Nanobody substitutions against an ArsR-type HTH domain protein

The target is the HTH arsR-type domain-containing protein from Micromonosporaceae.

Target sequence, numbered from 1 along the chain shown: MHERPSGTPPAAETTFALAGAFRALGDPVRLRLLSMIAGAPGGEICVCDLTPAFDLSGPTISHHLRTLREAGLVEAERRASWVYYRPRPEALHRLAEFLQAAEDATSATVH

Starting nanobody (VHH), also numbered sequentially rather than by an antibody scheme: QVQLQESGGGLVQAGGSLRLSCAAAGRSISGYSVGWFRQAPGKEREFVGTMIVLLGIKYYADSVKGRFIISRDNAKNTVYLQMNSLKPEDTAVYYCAARRFLGVPRGALDYWGQGTQVTVSS

In silico complex, binder last:
């Protein structure tokens, strides 16, 4: 089936979804975008505050944001002429749990 | 679990500078977002600024932007708040708080120090 250090292996569909999310994060711009969105102190951040943090065009940033959204890592909300992004915490929890389970497995091999 | 201790508070004249330290024990601070908050008497606690320690990404409240600078020293497991051009309205107890940046178990993720007093005299 599959292996998880804490016992229950993930289903094949879960593995596919995890791989898609990690693929979306396999880019330096998208890693930084996700970090800015997830760390925003109000729980959301306007695209107008994201774009100036990069030496990239607005359409390029919009493409990266769409990639994150389609991977289920963030959500967008339009308010008048502004677009706000928020993290999807359940999706981030799944990535973190996967990495934590892998780390726990390597700790067990030391003993 | 991470334990936080603020230090560096004190009395300073308006226009002066002060640097606060948030020293962490128990875990490396690089897995955390570390934020600074302040509370003046009779007022609600307000956000001052935060740093995603691993990536060095910083956010500031408008009231302190351009005057306050968050930095880190990973070898000392410490985050700093450099406060410049201080005003009497900056008088408050300053707290640091940490939360795991990613991989959040709910409810037990905010760890707080005990606070350090900053008093700005006119």
């Amino acid at each position: 089936m599959h292996e998880r250090p804490s016992g229950t292996p993930p289903a094949a569909e879960t593995t596919f979804a995890l791989a898609g999310a990690f693929r979306a994060l396999g880019d330096p711009v998208r890693l930084r975008l996700l970090s800015m969105i997830a760390g925003a102190p109000g729980g959301e951040i306007c695209v107008c505050d994201l774009t100036p943090a990069f030496d990239l065009s607005g359409p390029t940033i919009s493409h990266h944001l769409r990639t994150l959204r389609e991977a289920g890592l963030v959500e967008a909300e339009r308010r008048a002429s502004w677009v706000y992004y928020r993290p999807r915490p359940e999706a981030l929890h799944r990535l973190a749990e996967f990495l934590q389970a892998a780390e726990d497995a390597t700790s067990a091999t030391v003993h | 679990q991470v334990q936080l201790q603020e230090s560096g508070g004190g009395l300073v004249q308006a226009g002066g500078s002060l640097r606060l330290s948030c020293a962490a024990a128990g875990r490396s601070i690089s897995g955390y977002s570390v934020g600074w908050f302040r509370q003046a008497p009779g007022k609600e606690r307000e956000f001052v600024g935060t740093m995603i320690v691993l990536l060095g990404i910083k956010y500031y409240a408008d009231s302190v932007k351009g005057r306050f600078i968050i930095s880190r020293d990973n070898a000392k497991n410490t985050v700093y708040l450099q406060m410049n051009s201080l005003k009497p309205e900056d008088t408050a107890v300053y707290y640091c708080a940490a939360r795991r940046f990613l991989g959040v178990p709910r409810g037990a993720l905010d760890y707080w120090g005990q606070g350090t007093q900053v008093t700005v005299s006119s």

Every structure and binding effect described here is computed from predicted structures; none has been measured.

1. Q: The first candidate makes three substitutions in the binder's CDR2 loop, Ile52→Gln/Ile57→Trp/Tyr59→Met. How does it compare with the starting nanobody, which is the first working design?
A: The triple substitution is computed to be unfavorable, so the starting nanobody remains the working design. Neither version settles into a trustworthy modelled pose, which leaves no contacts to compare at binder positions 52, 57 or 59. The contacts therefore cannot explain the result, and the three substitutions cannot be judged separately.

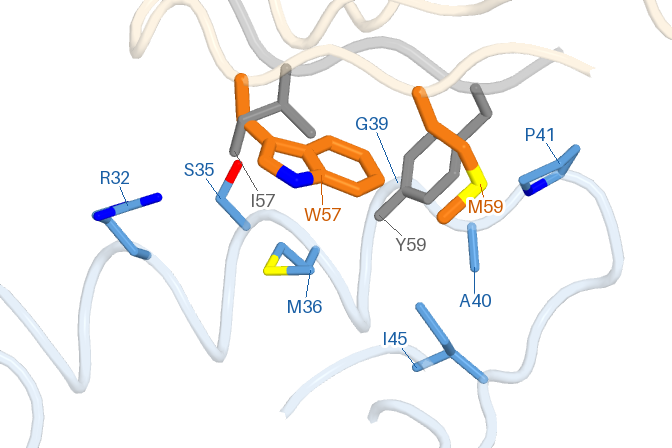
Close-up of Ile57→Trp and Tyr59→Met, with the old side chains in gray, the new ones in orange, and target residues including Arg32, Met36 and Pro41 in blue. In every panel, a dashed line is a polar contact in that particular model; the discussion ignores those that don't recur across predictions.

2. Q: This candidate changes one CDR2 residue, Ile52→Val, swapping one branched hydrophobic side chain for a slightly smaller one. What is the effect?
A: It is predicted to stabilize the complex by a large margin, and it becomes the working design. The starting nanobody has no reliable pose, whereas Val52 now sits in a modelled interface, lightly touching the target's Ser35 and Gly39. A plausible reason is size: the shorter side chain may fit more easily against this part of the target.

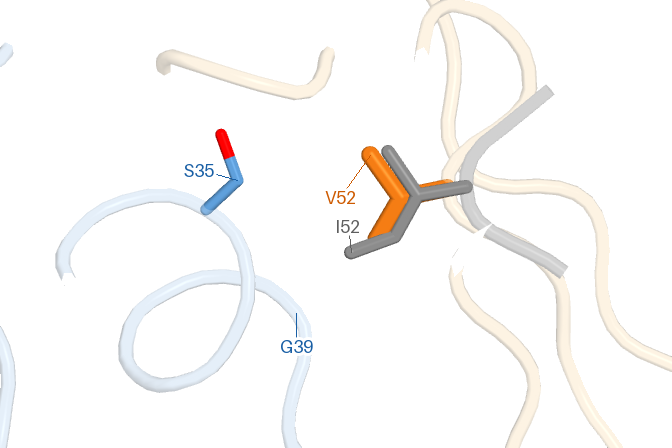
Close-up of Ile52→Val beside target residues Ser35 and Gly39.

3. Q: In the binder's CDR3, Gly107→Arg replaces a residue with no side chain by a long, positively charged one. Does the complex change?
A: The substitution is predicted to be neutral, and the working design keeps Gly107. Neither Gly107 nor Arg107 makes a lasting contact with the target in the models. A charge that meets no partner would be expected to add little, which is consistent with the result.

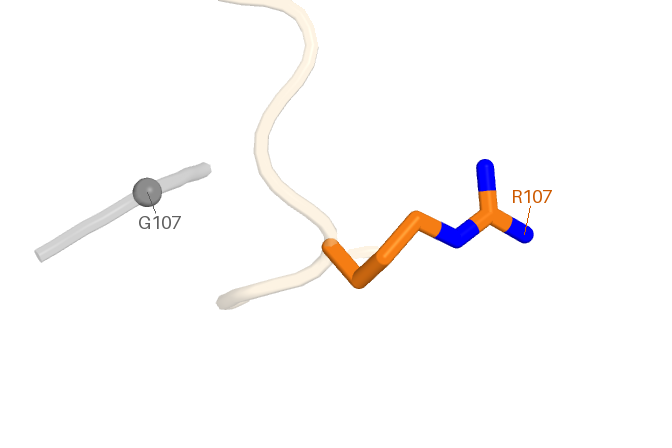
Close-up of Gly107→Arg, with the old binder laid onto the new pose and no target residue close enough to be drawn.

4. Q: Tyr59→Asn, in CDR2, trades a large aromatic side chain for a small polar one. What happens?
A: This is computed to be highly unfavorable, and Tyr59 stays. In the working design, the Tyr59 side chain hydrogen-bonds to the backbone of the target's Met36 and lies against Met36, Gly39, Ala40, Pro41 and Ile45. With Asn59, the model no longer finds a dependable pose. Asn is probably too small and too polar to replace that broad, largely nonpolar contact.

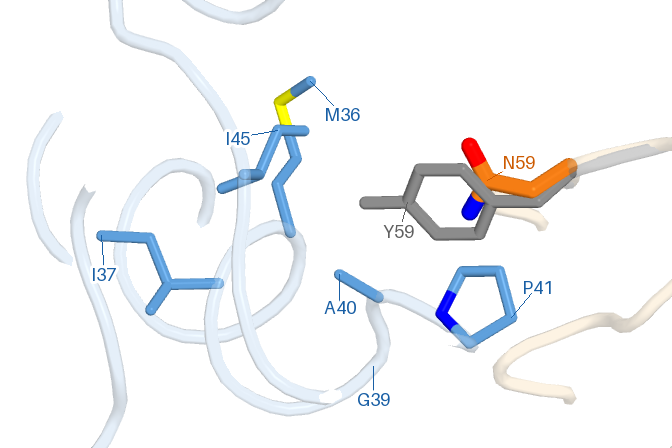
Close-up of Tyr59→Asn, with the variant laid onto the earlier design's pose, near target residues including Met36, Pro41 and Ile45.

5. Q: Two substitutions arrive together, Arg27→Asn in CDR1 and Ile57→Asn in CDR2. Is the pair tolerated?
A: The pair is predicted to destabilize the complex, so neither substitution is kept. Arg27 only grazes the target's Gln100 and Glu103, and Asn27 loses even that. Ile57 rests against target residues Arg32, Ser35 and Met36; Asn57 keeps only Ser35, although it gains a hydrogen bond there. Binder Leu55 also moves onto Ser35. Lost nonpolar contact may outweigh the new hydrogen bond, but the two substitutions are not separated.

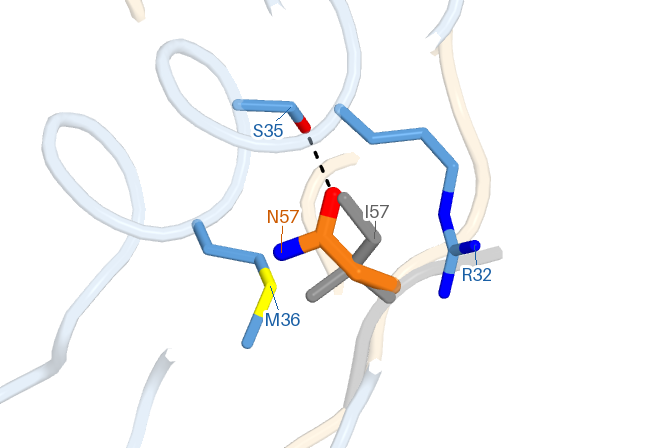
Close-up of Ile57→Asn with target residues Arg32, Ser35 and Met36.

6. Q: The next candidate combines Ser33→Ile in CDR1 with Gly107→Arg and Leu109→Tyr in CDR3. Where does it land?
A: The combination is computed to be favorable, and all three substitutions enter the working design. Ser33 has no stable contact, while Ile33 lightly meets the target's Ala38 and Gly39. Arg107, which found no partner when tried alone, now lies against Gly42 and Gly43. Neither Leu109 nor Tyr109 holds a target contact. Added contact area is a reasonable explanation, but the gain belongs to the set, not to any one member.

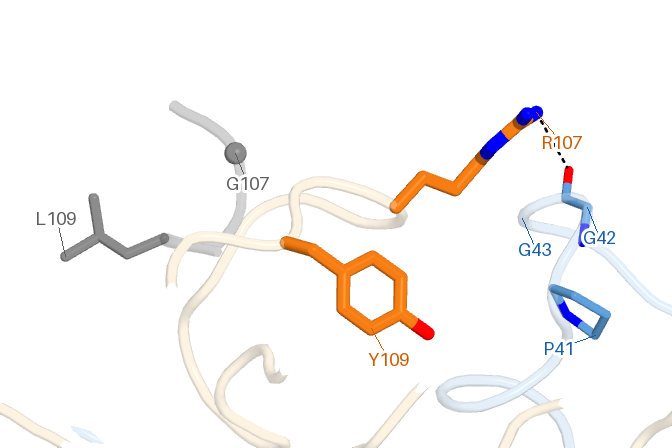
Close-up of Gly107→Arg and Leu109→Tyr, with the old binder laid onto the new pose, near target residues Pro41, Gly42 and Gly43.

7. Q: Arg99→Gly removes a whole side chain from the binder's CDR3. How does the complex respond?
A: The substitution is predicted to destabilize the complex, and the working design retains Arg99. The Arg99 side chain hydrogen-bonds to the backbone of the target's Ala38. Gly99 has no side chain with which to do so and makes no lasting contact. Arg107 also loses its place against Gly43. The missing hydrogen bond is the likeliest single reason.

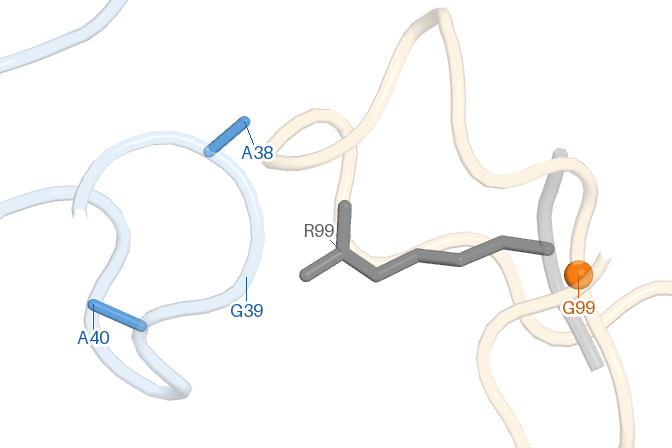
Close-up of Arg99→Gly with target residues Ala38, Gly39 and Ala40.

8. Q: At the same CDR3 position, Arg99→His offers a shorter side chain that can still form hydrogen bonds. Is that enough?
A: No: this too is computed to be unfavorable, and Arg99 remains. His99 does not recover the hydrogen bond to the backbone of the target's Ala38, or any other steady contact, and the Arg107 contact with Gly43 again disappears. Reach may be the issue, since His is shorter than Arg.

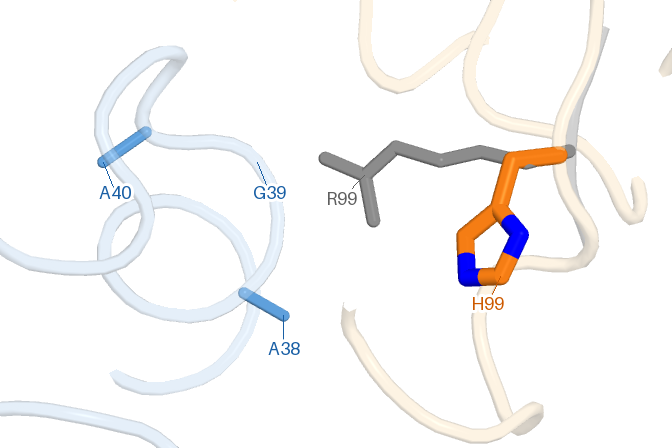
Close-up of Arg99→His with target residues Ala38, Gly39 and Ala40.

9. Q: Leu55→Tyr enlarges a hydrophobic CDR2 side chain and adds a ring. What follows?
A: The complex is predicted to be strongly destabilized, and Leu55 is kept. Leu55 makes only light contact with the target's Leu31, Arg32 and Ser35. Tyr55 presses more firmly on Ser35, yet two neighbors lose ground: Ile57 leaves Arg32, and Phe101 leaves Ala38. The bulkier ring may crowd the surrounding contacts, so a closer touch at one point does not guarantee a better interface.

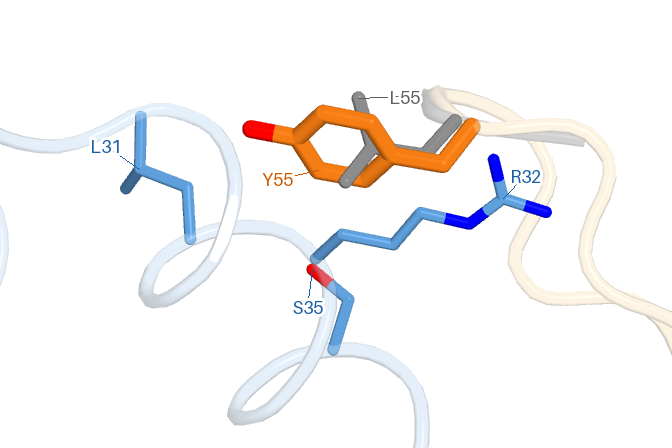
Close-up of Leu55→Tyr with target residues Leu31, Arg32 and Ser35.

10. Q: Arg106→Lys, in CDR3, exchanges one positively charged residue for another. Does it matter?
A: Hardly, because the substitution is predicted to be neutral, and the working design is unchanged. Position 106 has no lasting target contact with either residue. The neighboring Arg107 does lose its contact with the target's Gly43, apparently at little cost. Keeping the charge at a position that does not touch the target fits a flat result.

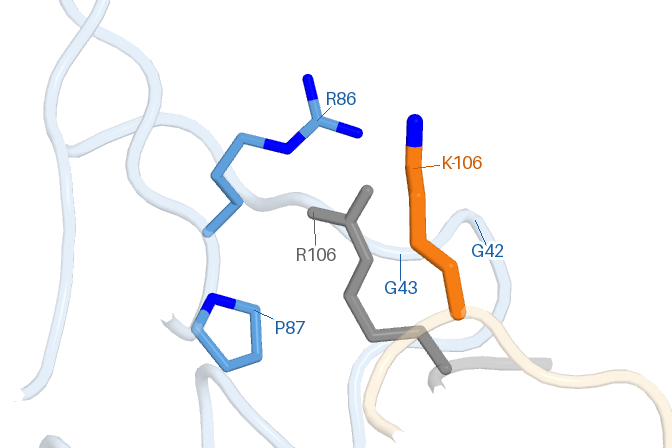
Close-up of Arg106→Lys with target residues Gly42, Gly43, Arg86 and Pro87.

11. Q: Val52→Ile returns this CDR2 position to its starting residue, now within the improved binder. What is the result?
A: It is computed to be highly unfavorable, and Val52 stays. Val52 lies against the target's Ser35; Ile52 covers both Ser35 and Gly39. Elsewhere, however, Tyr59 loses Ile45, Arg99 loses its hydrogen bond to the Ala38 backbone, and Phe101 loses Ala38. The slightly larger side chain may take up room that these neighbors need.

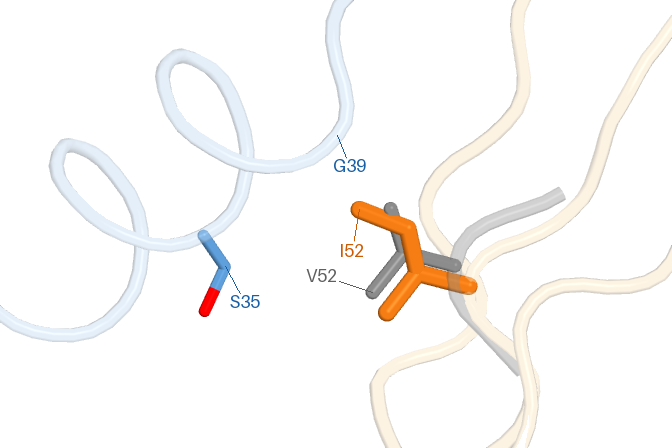
Close-up of Val52→Ile with target residues Ser35 and Gly39.

12. Q: Two CDR3 substitutions come as a pair, Arg100→Phe, which swaps charge for an aromatic ring, and Gly103→Asn, which adds a polar side chain. How do they fare?
A: Together they are predicted to destabilize the complex, and neither is carried forward. Binder Arg100 lightly touches the target's Gln100, and Phe100 adds a faint contact with Ala96. Meanwhile Gly103 gives up its light contacts with Leu92, His93 and Ala96 when it becomes Asn. Asn may be a poor match for this partly nonpolar surface, though the pair leaves each share unknown.

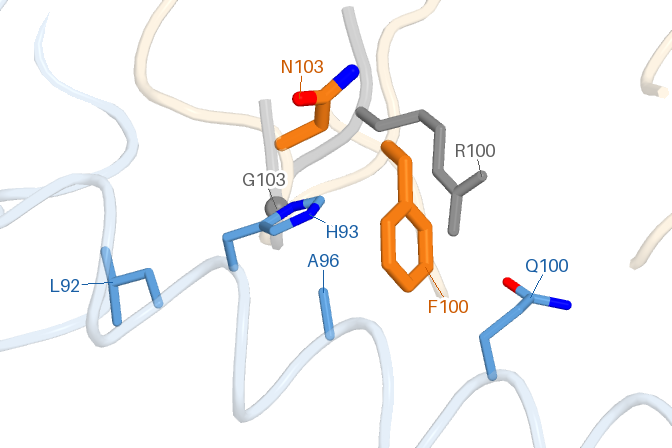
Close-up of Arg100→Phe and Gly103→Asn with target residues Leu92, His93, Ala96 and Gln100.

13. Q: Val52→Ile appears again in CDR2, this time accompanied by Val104→Ala, a smaller side chain in CDR3. Does the partner change the picture?
A: The double substitution is computed to be unfavorable, so both valines remain. Position 104 has no stable target contact before or after. Ile52 again covers Ser35 and Gly39, and the same contacts vanish: Tyr59 with Ile45, the Arg99 hydrogen bond to the Ala38 backbone, and Phe101 with Ala38. The added bulk of Ile52 remains a sensible suspect, and trimming residue 104 does not restore what is lost.

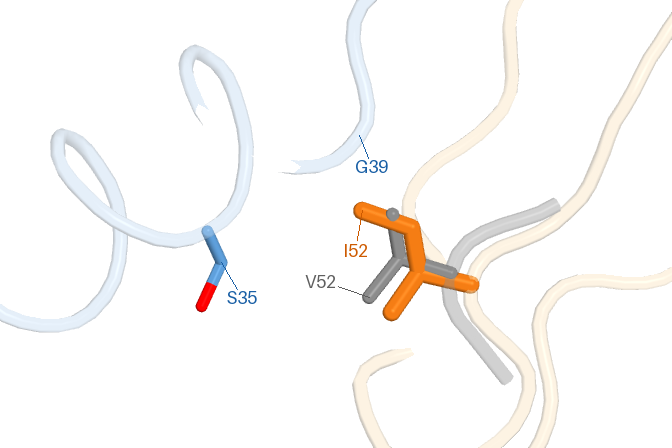
Close-up of Val52→Ile with target residues Ser35 and Gly39.

14. Q: This candidate carries Ile57→Phe/Tyr59→Met in CDR2 and Gly103→Leu in CDR3, all hydrophobic replacements. What do they do together?
A: They are predicted to destabilize the complex severely, and the working design stands. It has Ile57 against the target's Arg32, Ser35 and Met36, Tyr59 bonded to the Met36 backbone and resting on the nearby loop, and Gly103 brushing Leu92, His93 and Ala96. The variant yields no pose that can be relied on. Met cannot supply the side-chain hydrogen bond of Tyr, which may contribute, but the trio does not isolate a cause.

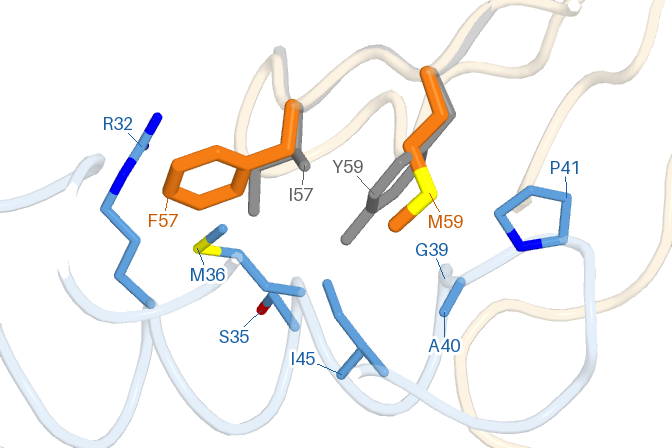
Close-up of Ile57→Phe and Tyr59→Met, with the variant laid onto the earlier design's pose, near target residues including Arg32, Met36 and Pro41.

15. Q: Three CDR3 substitutions are made at once, Gly103→Leu/Arg106→Ser/Arg107→Tyr. Is the rebuilt loop an improvement?
A: The set is computed to be unfavorable and is not adopted. Leu103 loses the light contacts that Gly103 has with the target's Leu92, His93 and Ala96. Arg107 leaves Gly42 and Gly43, and Tyr107 only skims Pro87. Phe101 also separates from Ala38, while residue 106 stays out of contact throughout. Reduced contact is the likely theme, with no way to assign it to one substitution.

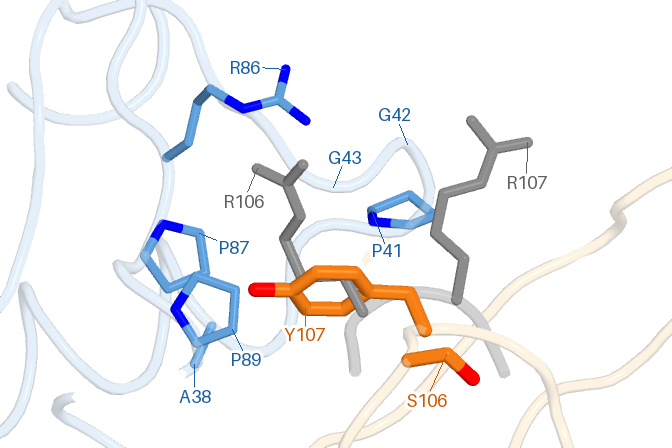
Close-up of Arg106→Ser and Arg107→Tyr with target residues including Gly42, Gly43 and Pro87.

16. Q: Arg106→Pro replaces a flexible, charged CDR3 residue with a rigid, uncharged one. What changes?
A: Very little: the substitution is predicted to be neutral, and Arg106 stays in the working design. Neither residue has a steady target contact. The nearby Val104 gains a contact with the target's His93, but this brings no clear benefit. Because residue 106 does not touch the target, losing its charge may simply have little consequence.

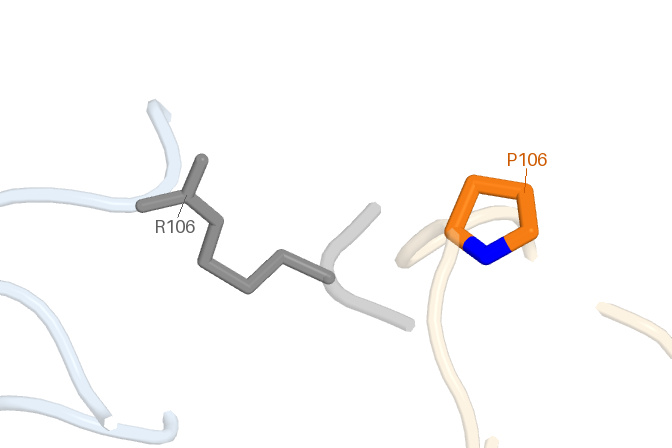
Close-up of Arg106→Pro, with the old binder laid onto the new pose and no target residue close enough to be drawn.

17. Q: Leu102→Ile, in CDR3, keeps the same atoms but moves the branch point of the side chain. Is the swap harmless?
A: It is predicted to destabilize the complex, so Leu102 is retained. Both residues rest on the target's Leu92 and Ala96, so the listed contacts do not explain the loss. The difference in side-chain shape may matter, but that is only a guess.

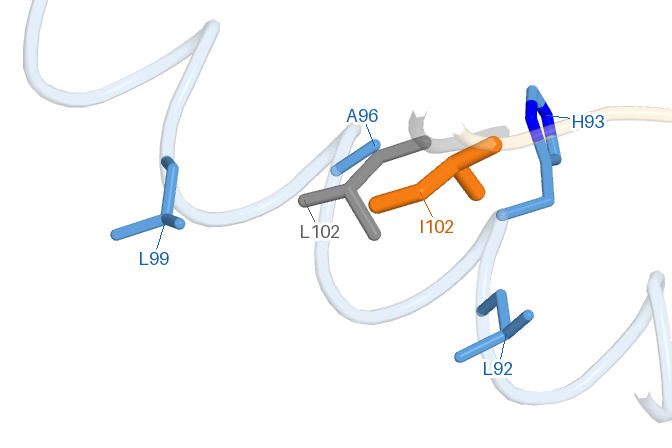
Close-up of Leu102→Ile with target residues Leu92, His93, Ala96 and Leu99.

18. Q: Tyr59→Arg in CDR2 is paired with Arg106→Val in CDR3. Can a long charged side chain stand in for the Tyr?
A: The pair is computed to be highly unfavorable, and the working design keeps Tyr59 and Arg106. Once more, the model loses any reliable pose, and with it Tyr59's hydrogen bond to the Met36 backbone and its contacts with Met36, Gly39, Ala40, Pro41 and Ile45. A charged side chain is probably ill suited to this mostly nonpolar patch, although the pair does not prove which substitution is responsible.

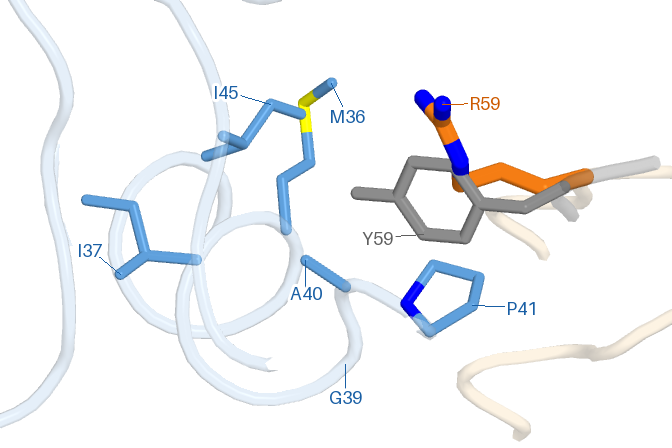
Close-up of Tyr59→Arg with target residues including Met36, Ala40, Pro41 and Ile45.

19. Q: The candidate here joins Gly56→Glu in CDR2, which adds a negative charge, to Phe101→Leu in CDR3, which replaces an aromatic ring with a smaller side chain. How does it perform?
A: The pair is predicted to stabilize the complex, and both substitutions join the working design. Glu56, like Gly56, has no stable target contact. Phe101 lies against the target's Ser35 and Ala38; Leu101 touches them more lightly and adds a faint contact with Leu92. Ile33 now rests firmly on Gly39. The smaller Leu may let neighbors settle better, but the contacts do not fully account for the gain, and the two substitutions are not separated.

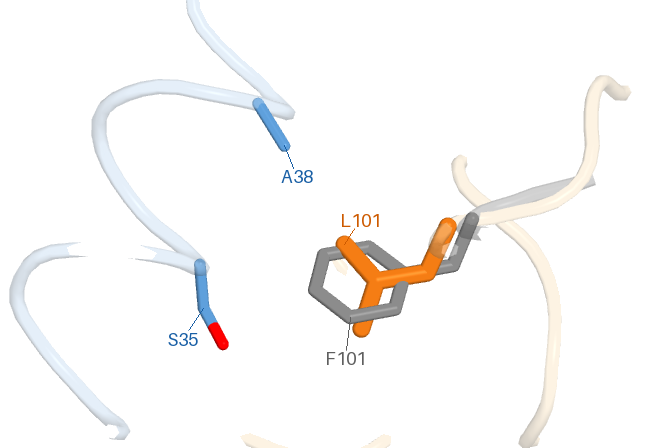
Close-up of Phe101→Leu with target residues Ser35 and Ala38.

This last working design is the overall best, with a large predicted improvement over the starting nanobody and a modelled interface of moderate confidence. It carries Ser33→Ile, Ile52→Val, Gly56→Glu, Phe101→Leu, Gly107→Arg and Leu109→Tyr.

Final binder sequence: QVQLQESGGGLVQAGGSLRLSCAAAGRSISGYIVGWFRQAPGKEREFVGTMVVLLEIKYYADSVKGRFIISRDNAKNTVYLQMNSLKPEDTAVYYCAARRLLGVPRRAYDYWGQGTQVTVSS

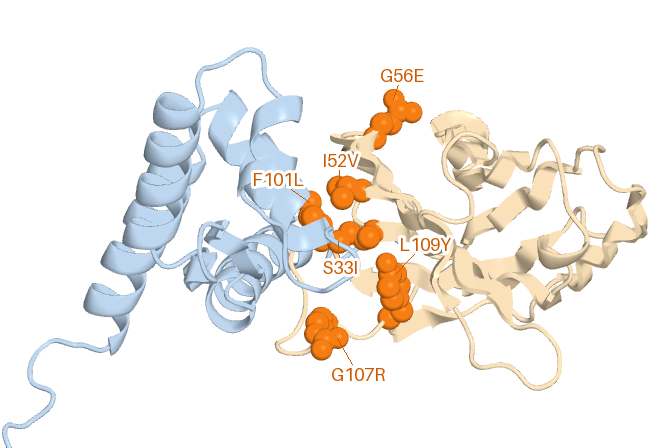
The whole final complex, with the target in pale blue, the binder in pale orange, and the side chains that differ from the start shown as orange spheres.

What this target wants from a binder

The predictions favor a mainly hydrophobic CDR2 surface against the target's Ser35–Ile45 stretch, joined by CDR3 contacts. Tyr59 is its clearest anchor, combining a side-chain hydrogen bond to the Met36 backbone with broad contact. Asn alone is strongly disfavored there, and Arg and Met appear only in losing combinations. Binder residues Phe47 and Thr50 also rest on Pro41, but neither is tested.

Position 52 favors Val over the slightly larger Ile, a preference seen in both directions. Leu55 is better left alone than enlarged to Tyr. Ile57 provides useful nonpolar contact with Arg32, Ser35 and Met36; its Asn, Trp and Phe replacements all sit in losing combinations, so its own importance is less certain.

In CDR3, position 99 favors Arg, whose side chain hydrogen-bonds to the Ala38 backbone; neither Gly nor His replaces it. Leu102 is preferred over Ile against Leu92, for reasons the contacts do not show. Gly103 seems worth keeping, though Asn and Leu are tried there only alongside other substitutions. Position 106 is permissive, since Lys and Pro are each neutral alone.

Some gains remain shared. Ile33, Arg107 and Tyr109 help as a set, with Arg107 neutral when first tried alone, and Glu56 and Leu101 help as a pair. Overall, the predictions advise against small polar or charged replacements for Tyr59, extra bulk at positions 52 and 55, and judging a substitution by its own contacts alone, because losses often appear at its neighbors.